Student: How does a small protein grip a surface where nonpolar patches lie among polar and charged side chains? That is the problem at this site on cytochrome C from Gammaproteobacteria.

The target is: MKTSIVVPLLLLLFVFNLQADWREESEPSDQLENLVKLVPGTSHWMFEIGERYKNLYWAAKQGRWEFAQYQVEEIEKLIKVVQLARPKRAETAQEFIETGLPAISDGVESRNWDDFKPAFVKLNQACMTCHGKNDHAFITLPVEPLSASSPVLNLPE

The starting minibinder, 64 residues long, is: SAFDKLSKNDQFIVQNTVKSQAIADDVDLSDEQLEKVAEELAEYIDDVAKFLEAAKALIEKAKQ

Predicted starting complex, target first:
Amino acid sequence: MKTSIVVPLLLLLFVFNLQADWREESEPSDQLENLVKLVPGTSHWMFEIGERYKNLYWAAKQGRWEFAQYQVEEIEKLIKVVQLARPKRAETAQEFIETGLPAISDGVESRNWDDFKPAFVKLNQACMTCHGKNDHAFITLPVEPLSASSPVLNLPE
Amino acid sequence: SAFDKLSKNDQFIVQNTVKSQAIADDVDLSDEQLEKVAEELAEYIDDVAKFLEAAKALIEKAKQ
């Protein structure tokens, strides 16, 4: 009795189906659906925002006002990414942009720690307000971060 | 009280704002003073811009 060619053909089809790469072989509409599922959640963007928040404080405290301004600009960009990527968060993200960012931008532009520090506290309060409104009250930020994310800011002067 | 009627999320928002403002202003307030500030601040919960502005004024008022 000869072995059937059918068994090798079924194994070939099975292996091909298991190895399909949607990035190359799927219909464009299915590829788009997968890309939408891969858009990072709010927590992904908040990780970088948290690092920049710590850098903002210490850059200003060391009088590195250009670096402080860079952190504010990048935080704003990332909040706008959250606003676009996560429509559920868009209203509270807009509220943060309107209530939290103007004061800290002015504080950095002043190039003065005594003006910056109250503005940074207002930024903290806006961060925590958004976290509270989004059922994430357990995610807190220190009003006086103990260290920066950037190693250069943690070096002795 | 207005504070006790807030949701847990709104109570968190009020308490964080009172605590962070007192730290920023270097003001030592008793628990009773902090509760009084929280009660007054709770009335602003629905207007975030006014809420954030009121926190500084209420801490100043409380230390008198």

Tutor: It has to cover those patches while finding partners for the polar groups it takes out of water, here using its first and third helices. All the structures and outcomes we discuss are computed rather than measured, and real binding may differ.

Student: Binder Ile13 rests on target Thr129 and Gly132, and binder Thr17 lies against target Gln125, with a backbone hydrogen bond. Is binding gained or reduced with Ile13 to Thr plus Thr17 to Tyr?

Tutor: Greatly reduced, in the prediction, and no reliable bound arrangement emerges. Lost nonpolar surface or crowding by tyrosine could be responsible.

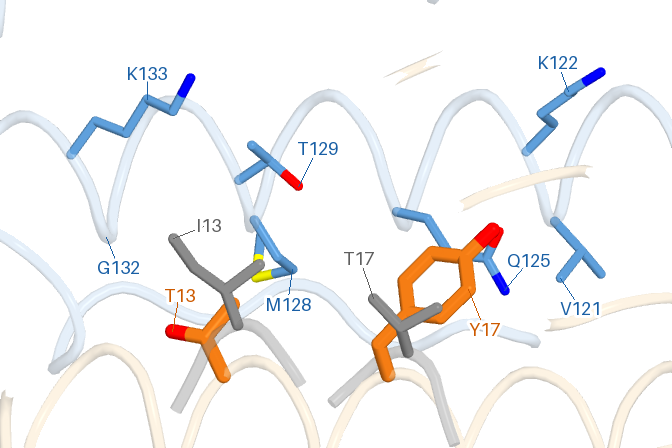
Ile13 to Thr and Thr17 to Tyr are overlaid on the starting pose near target Gln125, Thr129 and Gly132, with old side chains gray, new ones orange and target residues blue. In every panel, a dashed line is a polar contact in that particular model; the discussion ignores those that don't recur across predictions.

Student: Binder Asn9 hydrogen-bonds to target Asp135 and the Gly132 backbone. Does Asn9 to Asp gain affinity when paired with Thr17 to Gly, beside target Gln125?

Tutor: No, predicted affinity falls sharply, and the binder's placement is uncertain. Aspartate may repel Asp135, and glycine may destabilize the helix.

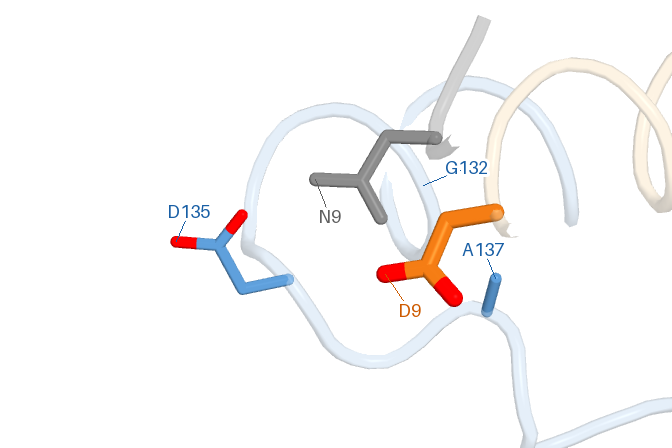
Asn9 to Asp is shown with target Gly132, Asp135 and Ala137.

Student: Binder Ala24 sits on target Val121, and binder Phe51 grazes target Thr129. Your verdict on Ala24 to Gln with Phe51 to Asp: tighter, looser or the same?

Tutor: Far looser, as modelled, with no dependable pose. Glutamine may not fit, or trading an aromatic ring for a charge may disturb the binder's own fold.

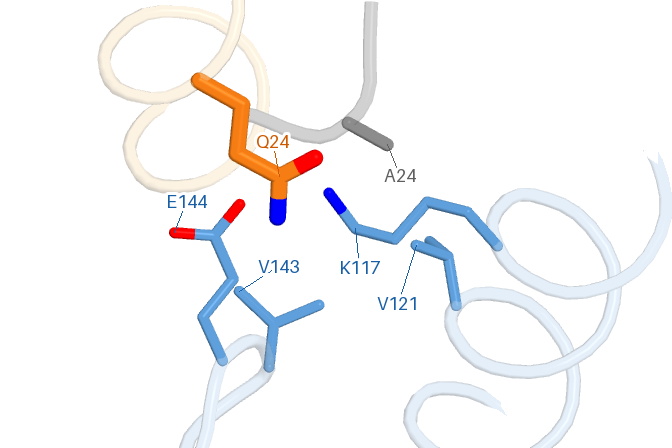
Ala24 to Gln is overlaid on the starting pose near target Val121 and Val143.

Student: Binder Glu53 only brushes target Lys122. True or false: Glu53 to Asp boosts affinity.

Tutor: True, predicted affinity rises, and this candidate becomes the current lead. Asp53 forms a salt bridge with Lys122. The charge is unchanged, so the shorter side chain probably positions it better.

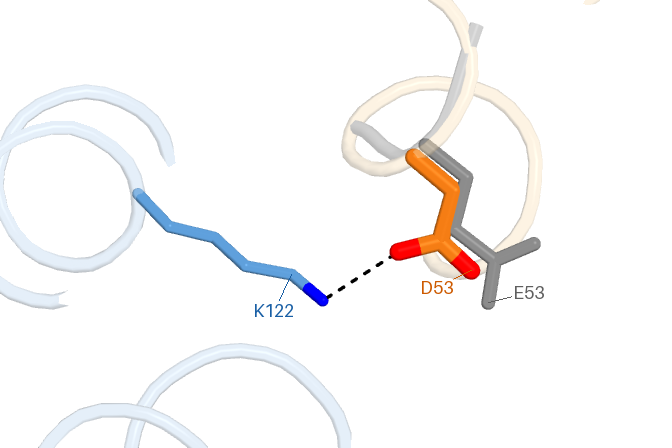
Glu53 to Asp appears beside target Lys122.

Student: Is binding gained or reduced with Asn9 to Tyr, replacing the binder's link to target Gly132 and Asp135?

Tutor: It is predicted to drop steeply. No convincing complex forms, perhaps because the ring is too bulky where the small amide meets the target.

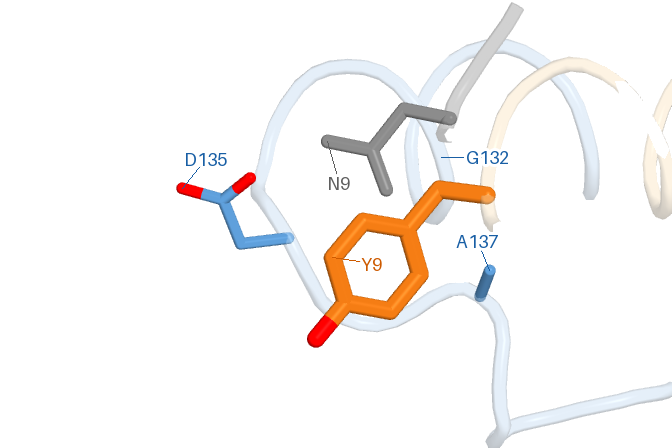
Asn9 to Tyr is shown with target Gly132, Asp135 and Ala137.

Student: Binder Asp53 pairs with target Lys122. Is Asp53 to Arg a gain-of-affinity change?

Tutor: No, computed affinity is much lower. Arginine finds no lasting partner on the target. The lost salt bridge is a likely cause, possibly compounded by repulsion from the lysine.

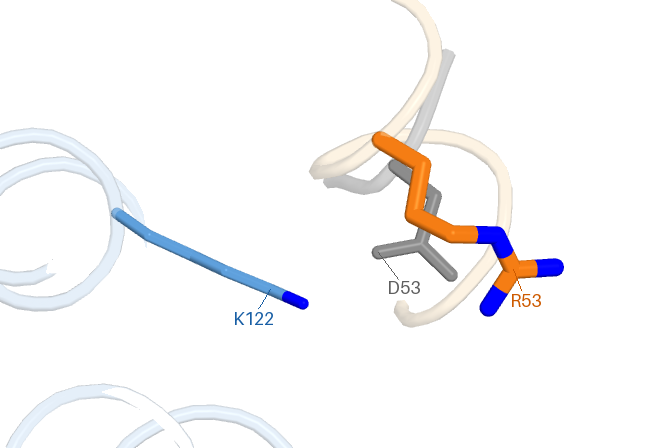
Asp53 to Arg appears beside target Lys122.

Student: Binder Ser20 hydrogen-bonds to target Gln125 and touches Val143. Is Ser20 to Asp tighter, looser or the same?

Tutor: Looser, by prediction. Aspartate keeps the Val143 contact but loses the hydrogen bond, so its charge may be poorly compensated. Packing shifts elsewhere too: binder Ile13 trades target Thr129 for Met128 and Ala137, while binder Asn9 and Phe12 stop packing against target Gly132 and Met128, respectively.

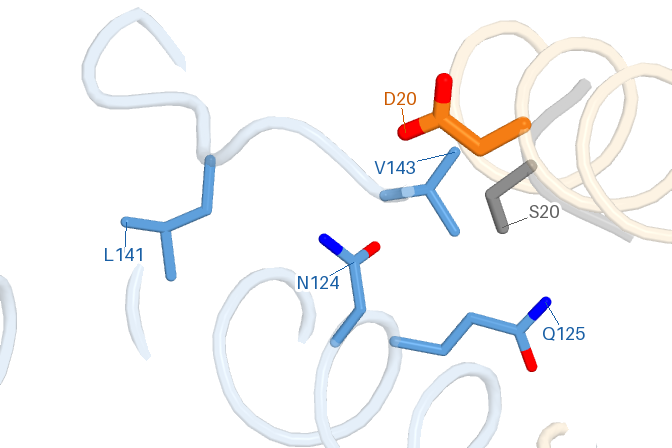
Ser20 to Asp is drawn with target Asn124, Gln125 and Val143.

Student: Binder Val48 nestles against target Glu95, Thr99 and Thr129. True or false: Val48 to Glu raises affinity.

Tutor: False; modelled affinity goes far down. Glutamate gains a salt bridge to target Lys133 but lies near the negative Glu95, and binder Leu52 loses target Thr99 and Ala126. Repulsion and disturbed packing seem to outweigh the new pair.

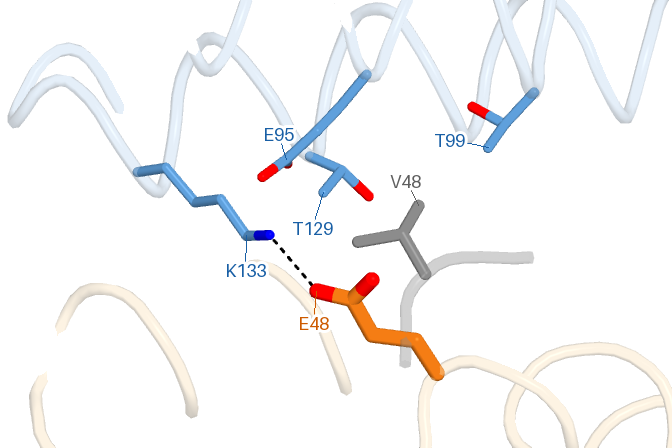
Val48 to Glu is shown among target Glu95, Thr99, Thr129 and Lys133.

Student: Binder Gln21 hydrogen-bonds to target Gln125. Is binding gained or reduced with Gln21 to Leu?

Tutor: Heavily reduced, according to the prediction, with no trustworthy pose. Leucine is similar in size but its side chain cannot hydrogen-bond, which suggests that this polar link matters.

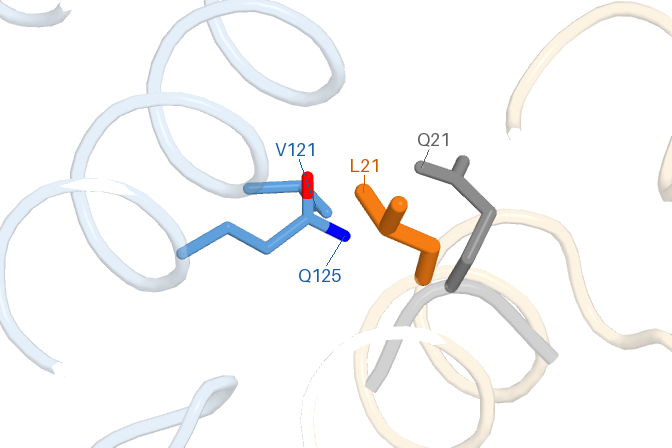
Gln21 to Leu is overlaid on the lead's pose near target Val121 and Gln125.

Student: Binder Leu52 lies across target Thr99, Lys122, Gln125 and Ala126. Does Leu52 to Gly improve affinity?

Tutor: No, it lowers expected affinity. Glycine only skims Gln125, while binder Ser20 loses target Val143 and binder Val48 loses target Thr129. Leucine's bulk probably helps seat the binder.

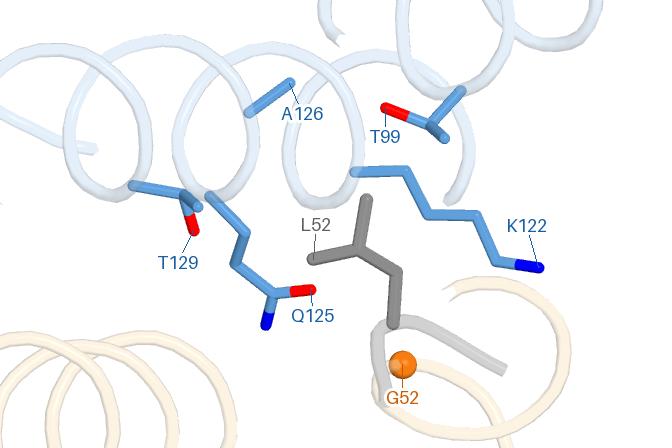
Leu52 to Gly appears with target Thr99, Lys122, Gln125 and Ala126.

Student: Asp31 and Glu39, on the binder's second helix, have no persistent contact with the target. What is the verdict on Asp31 to Lys with Glu39 to Asp?

Tutor: Tighter, as computed, so both join Asp53 in the current lead. Neither new residue engages the target steadily, so contacts don't explain the gain, and neither change can be credited alone.

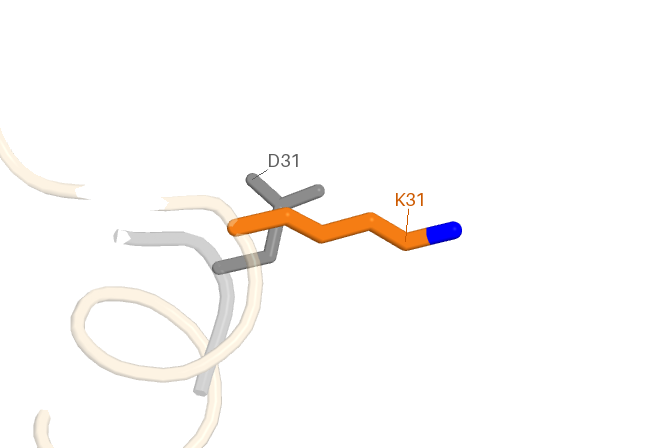
Asp31 to Lys is shown with no target residue near enough to draw.

Student: In this lead, binder Phe12 rests on target Ala137. True or false: Phe12 to Met boosts affinity.

Tutor: True, predicted affinity climbs greatly, and the change is carried forward. Methionine reaches both Ala137 and Phe138 in the target loop, perhaps because a flexible chain follows that surface better than a rigid ring. Binder Asn16 gains a hydrogen bond to the Ala137 backbone and binder Ala24 reaches target Val143, although binder Ser20 lets go of target Gln125 and Val143.

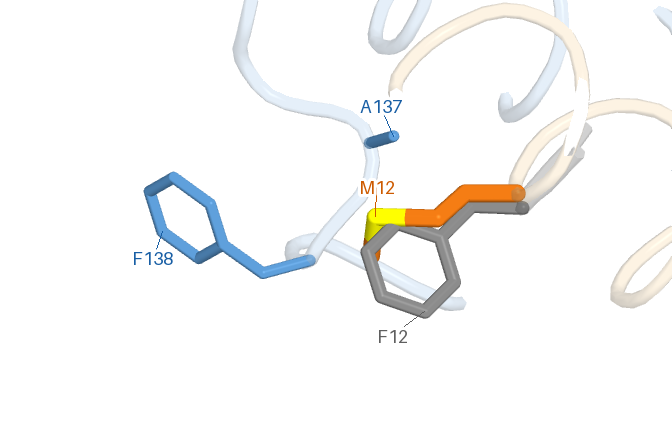
Phe12 to Met is drawn beside target Ala137 and Phe138.

Student: Binder Asn9 now hydrogen-bonds just to target Asp135. Is binding gained or reduced with Asn9 to Thr?

Tutor: Neither; predicted binding is about the same, and the lead keeps Asn9. Threonine gives up the bond but settles against target Gly132, which may compensate.

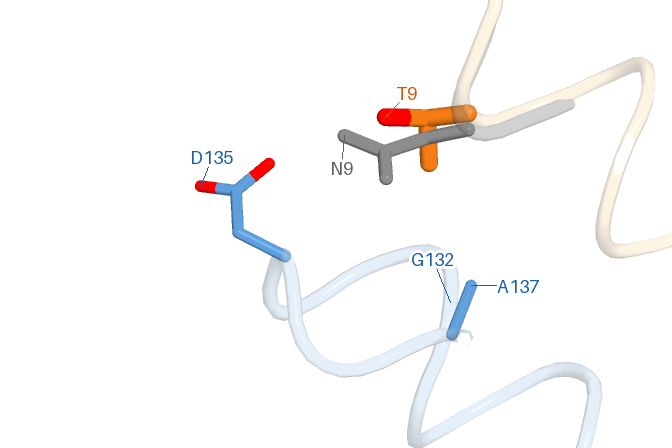
Asn9 to Thr is shown with target Gly132, Asp135 and Ala137.

Student: Binder Ala49 makes glancing contact with target Thr99. Is Ala49 to Arg a gain-of-affinity change?

Tutor: No, modelled affinity falls a long way, and the pose is unresolved. Arginine may be too large here, or be repelled by nearby target Lys133.

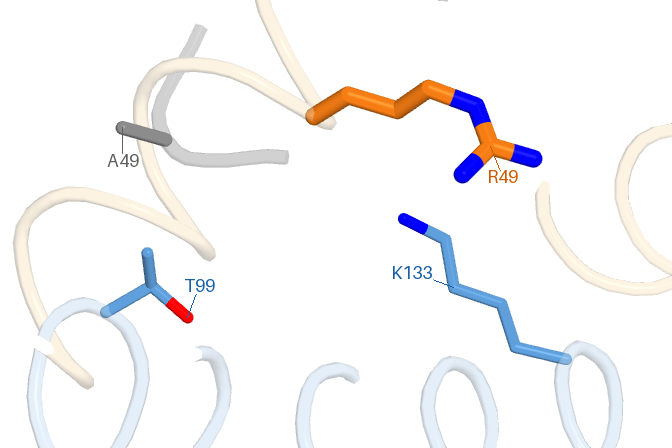
Ala49 to Arg is overlaid on the lead's pose near target Thr99 and Lys133.

Student: Binder Asn16 touches target Met128 and bonds to the Ala137 backbone, while binder Ala55 hardly reaches target Gln125. Is Asn16 to Ser with Ala55 to His tighter, looser or the same?

Tutor: Much looser, in the prediction. Serine keeps Met128 but loses the backbone bond, while histidine packs against Gln125 and hydrogen-bonds to it. Binder Ser20 also loses a hydrogen bond to target Asn124, and binder Ala24 and Val48 part from target Val143 and Thr99, respectively. Serine may be too short, or histidine may shift the binder.

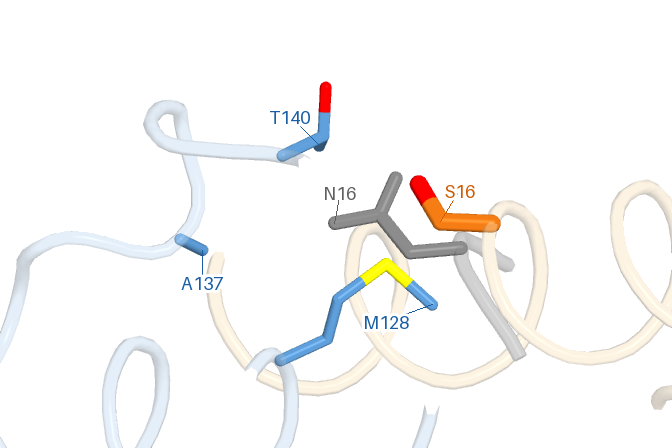
Asn16 to Ser appears with target Met128, Ala137 and Thr140.

Student: Binder Ala24 fits against target Val121 and Val143. True or false: Ala24 to Glu increases affinity.

Tutor: False; expected affinity drops sharply. Glutamate touches Val121 and forms a salt bridge with target Lys117, but leaves Val143 and approaches the negative target Glu144. Those costs probably exceed the benefit.

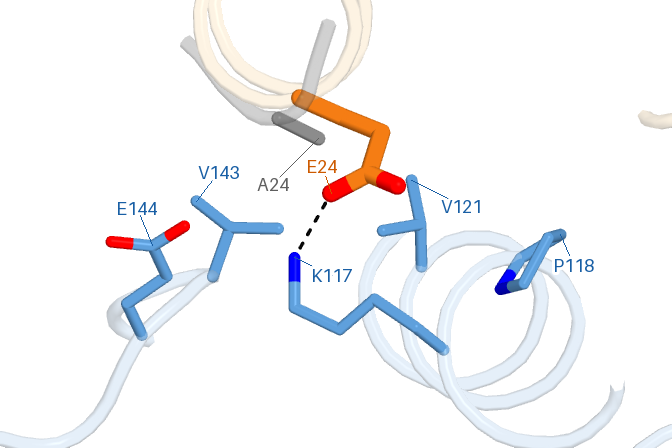
Ala24 to Glu is drawn among target Lys117, Val121, Val143 and Glu144.

Student: Is binding gained or reduced with Ala24 to Leu, at those same valines, plus Ile13 to Gln, where the binder meets target Thr129 and Gly132?

Tutor: Greatly reduced, as computed, without a credible pose. Leucine may overfill the space, or polar glutamine may be a poor substitute for isoleucine; this pair cannot separate the two.

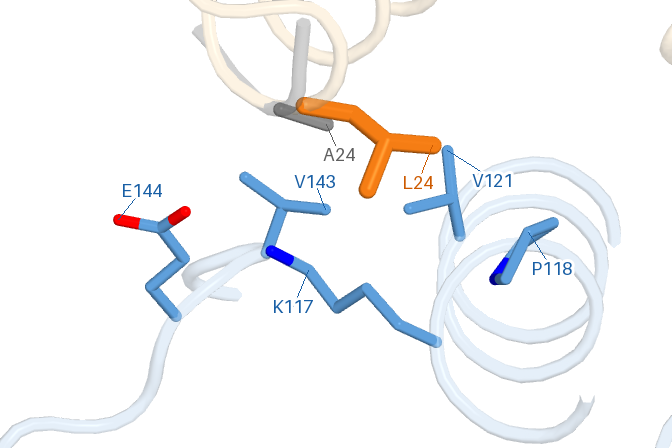
Ala24 to Leu is overlaid on the lead's pose near target Val121 and Val143.

Student: Binder Asn9 bonds to target Asp135, and binder Ala49 grazes target Thr99. Does Asn9 to Asp with Ala49 to Pro gain affinity?

Tutor: No, predicted affinity is far lower. Aspartate puts a negative charge beside Asp135, and proline, though it sits against Thr99, may distort the third helix. Either could account for the loss.

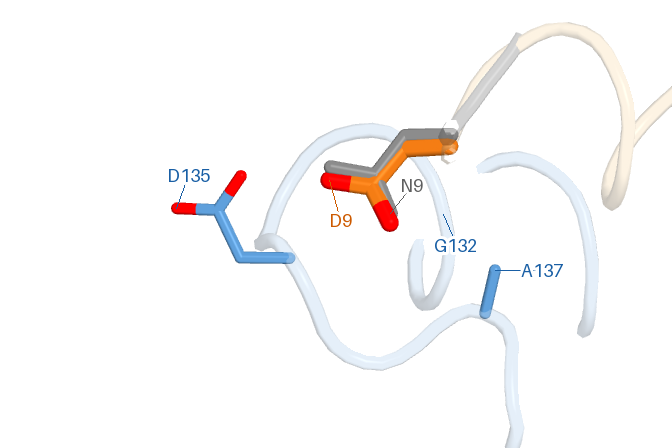
Asn9 to Asp is shown near target Gly132, Asp135 and Ala137.

Student: Which candidate is best overall?

Tutor: The one carrying Phe12 to Met, Asp31 to Lys, Glu39 to Asp and Glu53 to Asp. It is predicted to bind far better than the start, with a confidently modelled interface.

Its sequence is: SAFDKLSKNDQMIVQNTVKSQAIADDVDLSKEQLEKVADELAEYIDDVAKFLDAAKALIEKAKQ

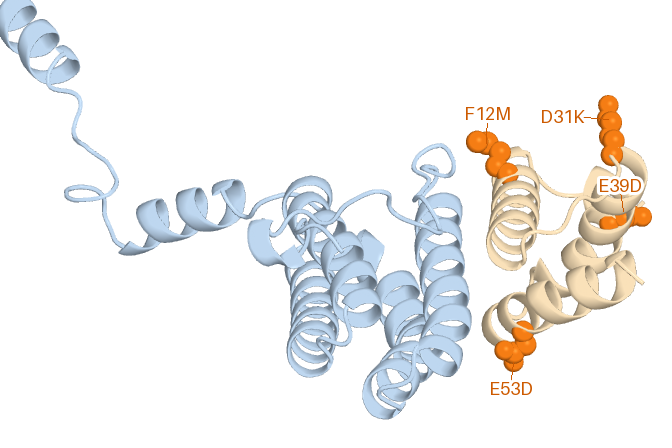
The whole complex shows the target in pale blue and the binder in pale orange, with side chains that differ from the start as orange spheres.

Student: So what does this target want from a binder?

Tutor: On the binder's first helix, the predictions favor flexible, nonpolar Met12 against target Ala137 and Phe138, a compact neutral residue such as Asn or Thr at position 9, and small Ala24 against target Val121 and Val143. They also favor neutral hydrogen bonders: Asn16, Ser20 and Gln21 meet the target's Ala137 backbone, Asn124 and Gln125, respectively. Binder Ile13 and Thr17 add packing, though they, like Asn16, change only in pairs, so their individual worth is less certain.

On the third helix, the predictions favor nonpolar Val48 and Leu52 around target Thr99, and a short acid, Asp53, facing target Lys122. Binder Lys31 and Asp39 are favored together, for reasons the contacts leave open.

They argue against bulky residues at binder positions 9 and 49, against stripping away packing or a polar partner without compensation, and against placing acids near target Glu95, Asp135 or Glu144, even where a new salt bridge is within reach.